# Reshaping a nanobody loop against a fungal thioredoxin-like protein

A lysine on a helix of this fungal thioredoxin-like protein offers a binder two kinds of chemistry: a positive tip and a greasy stem. It shares the site with hydrophobic residues, an aspartate and a second lysine.

Target: MAAVKQIVDKAISENAIAVFSKSYCPYCKAAKETLAAFTKDFYVIELDQESNGADIQNYLGEKTQQRTVPNIFIKGKHIGGNSDLSSLKSSGKLKSLIEA

Starting nanobody: QVQLQESGGGLVQAGGSLRLSCAASGRTIRNYNMGWYRQAPGKEREFVATISSDGSTNYADSVKGRFTISRDNAKNTVYLQMNSLKPEDTAVYYCAATGDLLSLPLLRIPELMDYWGQGTQVTVSS

The two are predicted to dock like this:
Amino acid sequence: MAAVKQIVDKAISENAIAVFSKSYCPYCKAAKETLAAFTKDFYVIELDQESNGADIQNYLGEKTQQRTVPNIFIKGKHIGGNSDLSSLKSSGKLKSLIEA
Amino acid sequence: QVQLQESGGGLVQAGGSLRLSCAASGRTIRNYNMGWYRQAPGKEREFVATISSDGSTNYADSVKGRFTISRDNAKNTVYLQMNSLKPEDTAVYYCAATGDLLSLPLLRIPELMDYWGQGTQVTVSS
């Protein structure tokens, strides 16, 4: 799906932080709260609110081998989900990665 | 401080094998997550394989089934056995380490590693 690829790749490339989310997901809320402690400027797309949200999620699965939300990118790098973000925070490396 | 020195690189024909070694000094690697990363000319440094302090391993899809990472904590050394080598495997191979508790997916990100070796050249001829 060329249009979906462009949407995802643009979100990742144009934003220091991109979160692919679903509005009802508690792990997505937790991830956003974690990121909000470091910056107000992170891009969120709520896949459950997008007409092509399922196609976006399928493409992310192909691109990253992760079909779950939240699906988090920082500085173009695939971080993973909420547990991976928490690991990065606990190591102290989340702050330096965001601020680099 | 951990110092890392790779060895075992060289020229090999396609289909051949090489074994890379990463000798660590300064501190024991027992509590370190270790990895191999490679960089071909004109490309970004990329993940090849990691082995966590608990022995769990992870591999890039392009090397899975052909490469094996291992560690020998008594010798303070990490190895990369590379079999069925292809010209696409040609790169400078780097050993890296972190003492941080990072999830396995995060060890794929070279920027999160703390200590790096100097690199060893692997060239696979067709």

All structures and binding effects here are computed, not measured, and may be mistaken. Numbering runs sequentially along each chain, without an antibody scheme.

The nanobody meets the target through its CDR3 loop, where every replacement sits unless noted. Each design is compared with its parent, the best design so far.

## Design 1: S103L and E111D

The binder's S103 hydrogen-bonds to target D84, and its E111 forms a salt bridge with target K77. Once S103L and E111D are introduced, the predicted interaction weakens sharply.

No reliable bound arrangement emerges. Leucine lacks a hydroxyl and aspartate has less reach, so either could be responsible. The parent stays.

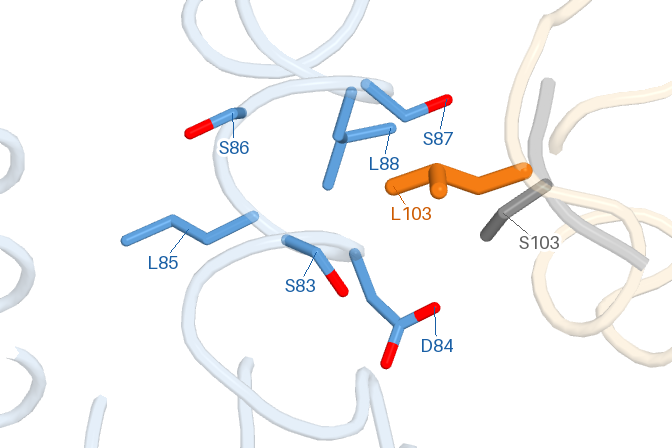
S103L near target D84 and S87, overlaid on the parent's pose, with the old side chain gray, the new one orange and target residues blue. Here and below, any dashes link polar atoms that lie close in one sampled model; the text goes by what most predictions agree on, which may be fewer bonds.

## Design 2: D100S and L112W

Binder D100 touches target S91 and pairs with K93, while binder L112 rests against target L88 and K93, its backbone hydrogen-bonded to the latter. Under the D100S/L112W variant, binding is expected to be strongly disfavoured.

The binder's placement becomes uncertain. Tryptophan may be too bulky, though its effect cannot be separated from the lost charge.

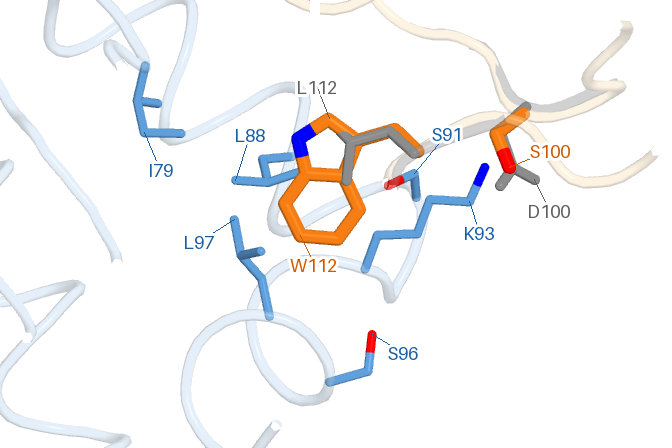
L112W and D100S on the parent's pose, with target L88, S91 and K93.

## Design 3: L106R and L112Q

Binder L106 lies against target I79, D84 and L88, sharing L88 with binder L112. With L106R and L112Q, the binder is predicted to bind far more weakly than the parent.

There is no trustworthy pose to inspect. Polar side chains plausibly make poor covers for this hydrophobic patch.

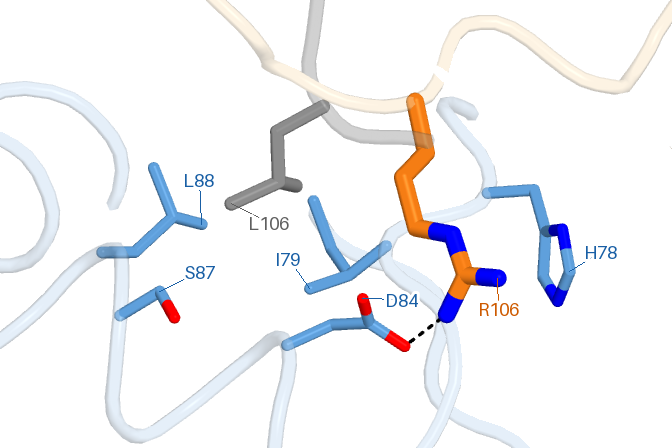
L106R beside target I79, D84 and L88.

## Design 4: L106N and L112I

The same leucines, both touching target L88, now become asparagine and isoleucine. In the prediction, this variant seems to bind much less strongly than the parent.

The bound geometry is again unresolved. Asparagine's polarity or isoleucine's earlier branching could spoil the fit.

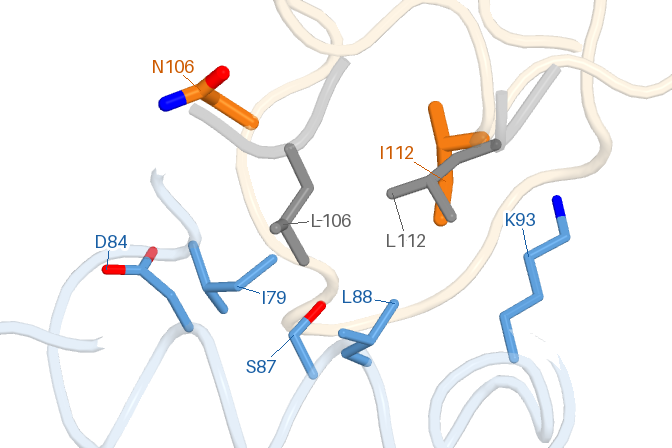
L106N and L112I on the parent's pose, with target I79, L88 and K93.

## Design 5: S103T

Binder S103, the hydrogen-bond partner of target D84, becomes threonine. Once S103T is introduced, the modelled interaction strengthens.

T103 keeps that bond and adds one from its backbone to target S87. Threonine retains the hydroxyl, and its extra methyl may steady the loop. This becomes the parent.

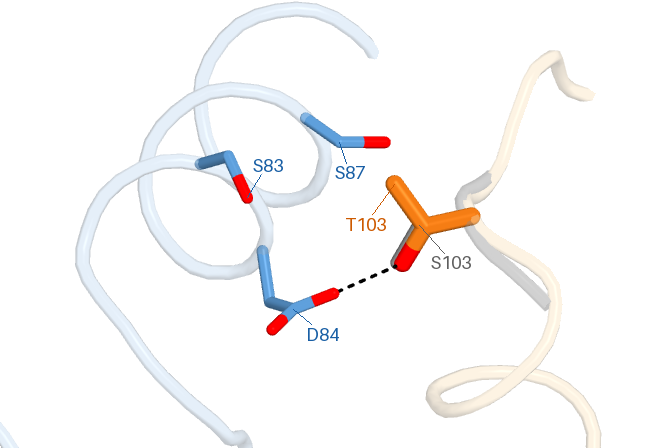
S103T with target S83, D84 and S87.

## Design 6: D100Y and L106I

Binder D100 contacts target S91 and salt-bridges to K93, while binder L106 covers target I79, D84 and L88. With D100Y and L106I, the interaction is predicted to be heavily disfavoured.

No dependable complex results. The large tyrosine, the reshaped hydrophobic side chain or both may fit poorly.

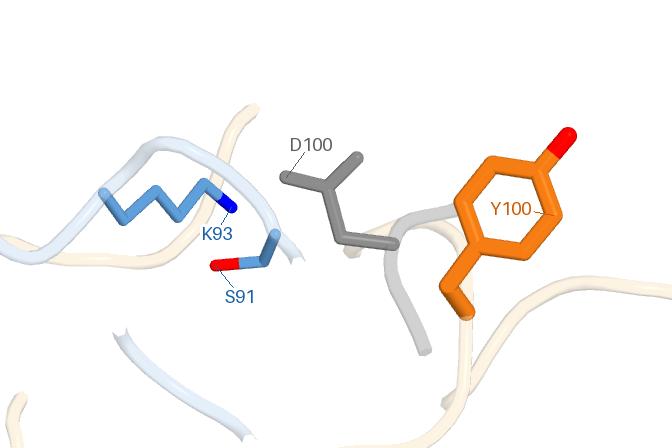
D100Y on the parent's pose, near target S91 and K93.

## Design 7: L101E and T103A

The backbones of binder L101 and T103 hydrogen-bond to target S87, and T103 also bonds to target D84. Evaluated with L101E and T103A, the binder has far weaker predicted binding than the parent.

Its position on the target is unclear. Losing the hydroxyl is a plausible cost, as is putting a charge in place of leucine.

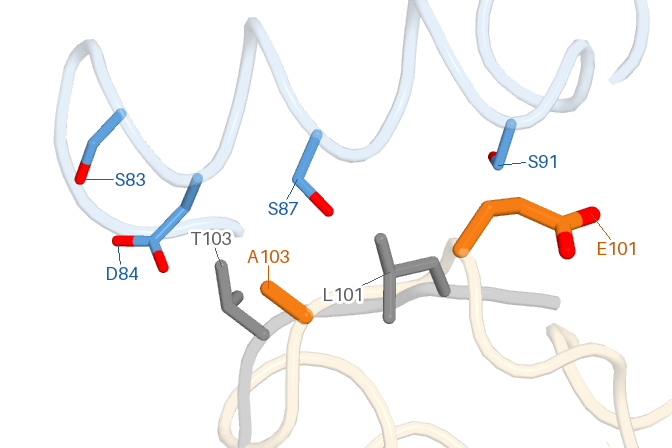
T103A and L101E with target D84, S87 and S91.

## Design 8: E111D

Binder E111, which leans on target K77 and pairs with its charge, is shortened to aspartate. The E111D variant seems, by computation, to bind about as strongly as the parent, which is kept.

D111 only grazes K77, so that salt bridge appears dispensable. This points to S103L as the likelier problem in design 1, although the parents differ.

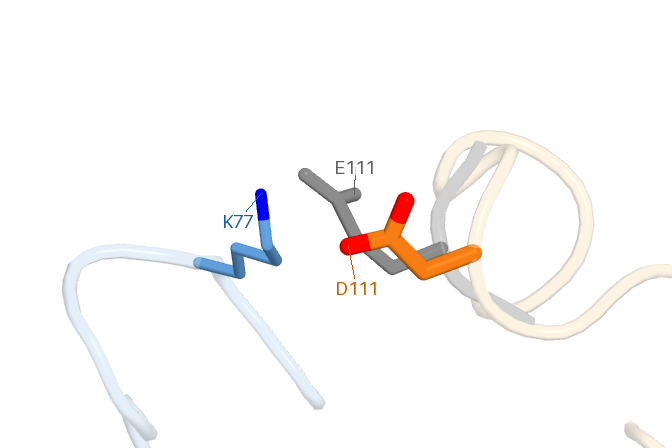
E111D beside target K77.

## Design 9: S56G and P105R

Binder S56, in CDR2, has no lasting target contact, and binder P105 just brushes target D84. Once S56G and P105R are introduced, the predicted interaction strengthens greatly.

R105 lies against target G80 and D84 and forms a salt bridge with the aspartate, while G56 makes no stable contact. The new charge pair is the likelier explanation, though neither replacement is tested alone. Both carry forward.

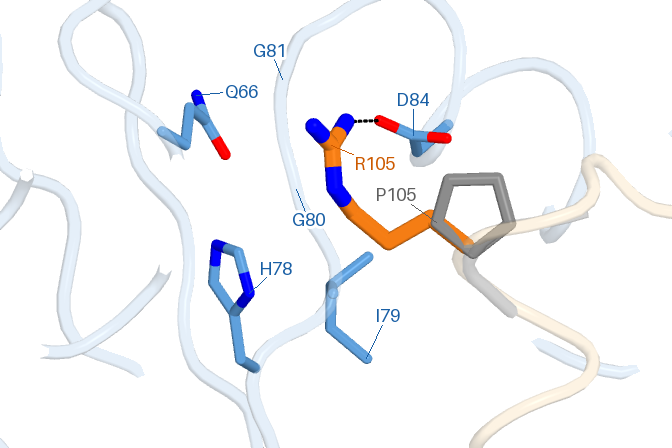
P105R with target H78, G80 and D84.

## Design 10: D100E

Binder D100, touching target S91 and salt-bridged to K93, is lengthened to glutamate. Under D100E, predicted binding is essentially unaffected, and the parent stays.

E100 touches both residues without the salt bridge, and binder T98 loses its hydrogen bond to K93. Those polar links may contribute little overall.

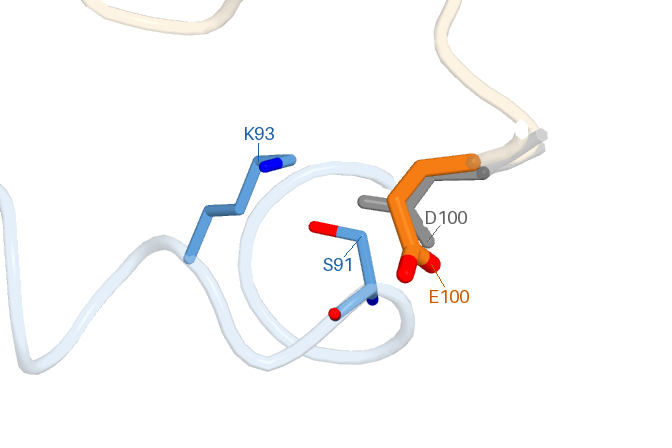
D100E with target S91 and K93.

## Design 11: T98V and L101G

Binder T98 hydrogen-bonds to target K93, and the backbone of binder L101 to target S87. With T98V and L101G, the binder is computed to bind more strongly than the parent.

Both new residues merely skim the target, and binder D100 lets go of S91 and K93. However, binder L102 now settles against target L88, S91 and K93. Glycine's flexibility may allow this trade of polar links for packing, though valine could contribute. Both replacements join the parent.

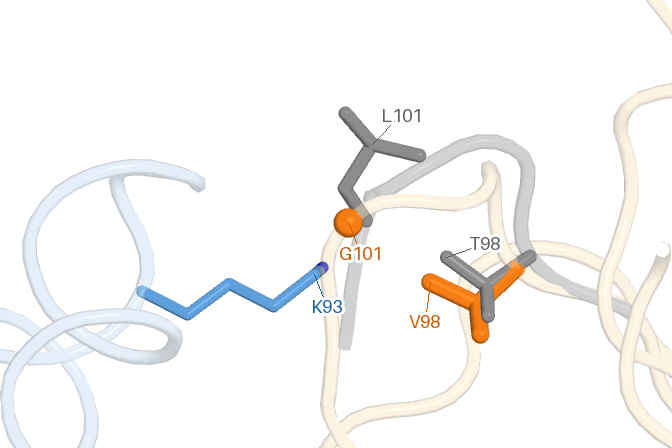
L101G and T98V with target K93.

## Design 12: G101E and R108E

Binder G101 scarcely reaches target S87, and binder R108 has no persistent target partner. The G101E/R108E variant appears in the prediction to bind far less strongly than the parent.

Binder E101 touches target S91, binder R105 gains a hydrogen bond to target H78, and binder E111 stops packing against target K77. These contacts do not explain so large a drop. Reduced flexibility or added negative charge might.

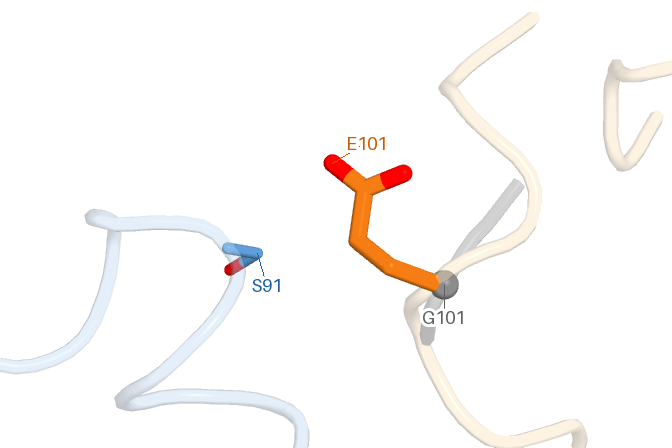
G101E beside target S91.

## Design 13: R105E and L106P

Binder R105 spans target H78, G80 and D84, pairing with the last, while binder L106 covers target I79, D84 and L88. Once R105E and L106P are introduced, the computed interaction weakens.

E105 hydrogen-bonds to H78 but gives up the salt bridge, and P106 misses I79. Binder T103 trades packing against D84 for contact with target S87. Charge reversal and reduced hydrophobic cover probably outweigh the gains.

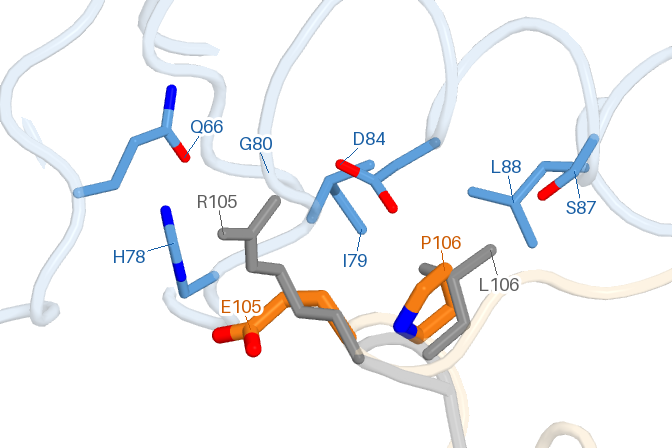
R105E and L106P with target H78, I79, D84 and L88.

## Design 14: L102V and R105K

Binder L102 nestles against target L88, S91 and K93, and binder R105 pairs with target D84. Under the L102V/R105K variant, binding is expected to be strongly disfavoured.

V102 retains only K93. K105 hydrogen-bonds to target Q66 and touches D84 without a salt bridge. Both replacements look conservative, but leucine's reach and arginine's broad, flat tip may be hard to substitute.

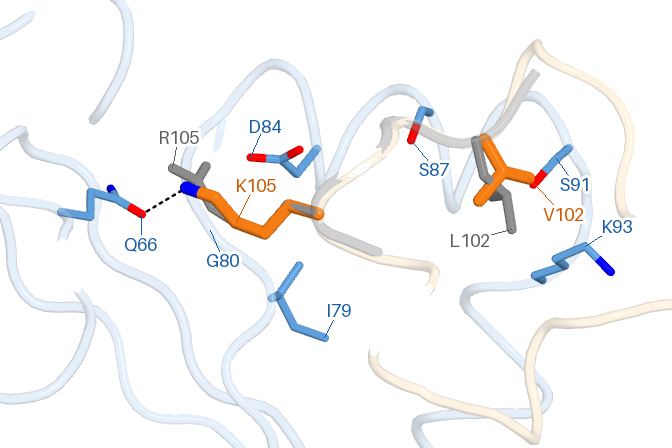
R105K and L102V with target Q66, D84, S91 and K93.

## Design 15: T103A and L112I

Binder T103 hydrogen-bonds to target D84, and binder L112 sits among target L88, K93 and L97. Evaluated with T103A and L112I, the binder is predicted to bind much more weakly than the parent.

A103 loses the D84 bond, making a backbone bond to target S87 instead. I112 holds only K93, and binder L102 also slips off L88. The missing hydroxyl and the uncovered hydrophobic surface could both matter.

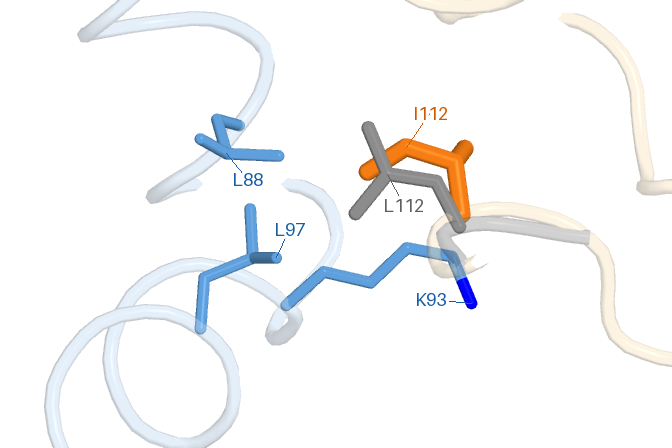
L112I with target L88, K93 and L97.

## Design 16: R105E and R108E

Binder R105 salt-bridges to target D84, while binder R108 has no regular contact. With both changed to glutamate, modelled binding seems far weaker than the parent's.

The binder shifts. E108 pairs with target K77, and E105 bonds to the backbone of target H78. Meanwhile binder L102 leaves target S91 and K93, and binder T103 loses its D84 bond. The reversed charges probably draw the loop toward K77 at the expense of its earlier fit.

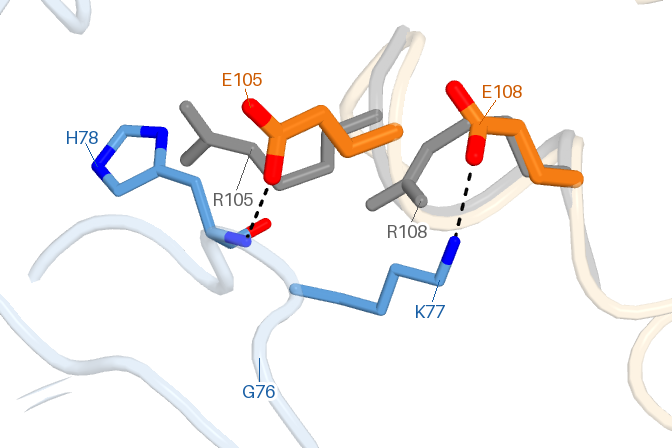
R105E and R108E with target K77 and H78, the parent overlaid on the new pose.

## The final design

Design 11 is the best overall, with far stronger predicted binding than the start. It carries S56G, T98V, L101G, S103T and P105R.

Final nanobody: QVQLQESGGGLVQAGGSLRLSCAASGRTIRNYNMGWYRQAPGKEREFVATISSDGGTNYADSVKGRFTISRDNAKNTVYLQMNSLKPEDTAVYYCAAVGDGLTLRLLRIPELMDYWGQGTQVTVSS

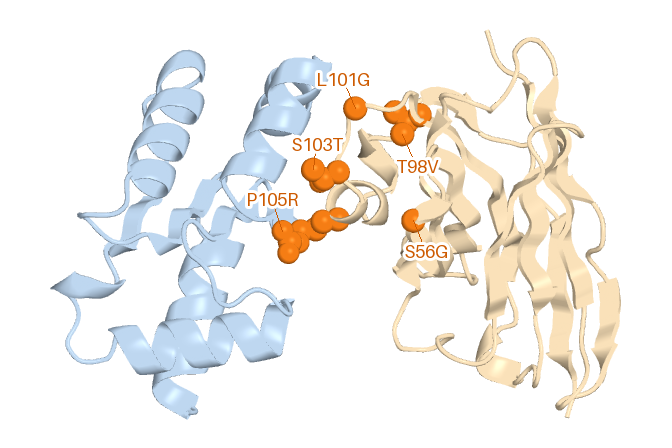
The final complex, with the target pale blue, the binder pale orange and side chains that differ from the start as orange spheres.

## What this target wants

The predictions favour binder leucines at 102, 106 and 112, covering target I79, L88, L97 and the stem of K93. At target D84, they favour threonine at binder position 103 for a hydrogen bond and arginine at 105 for a salt bridge. Glycine at 101 may help the loop settle.

Binder D114 pairs with target K93, and binder I109 and E111 meet target K77, though position 111 tolerates a shorter acid.

The changes to avoid are reshaping those leucines or making them polar, removing the hydroxyl at 103, replacing the arginine at 105, and adding acids at 101 or 108. These warnings come from paired replacements, so each one's individual cost remains uncertain.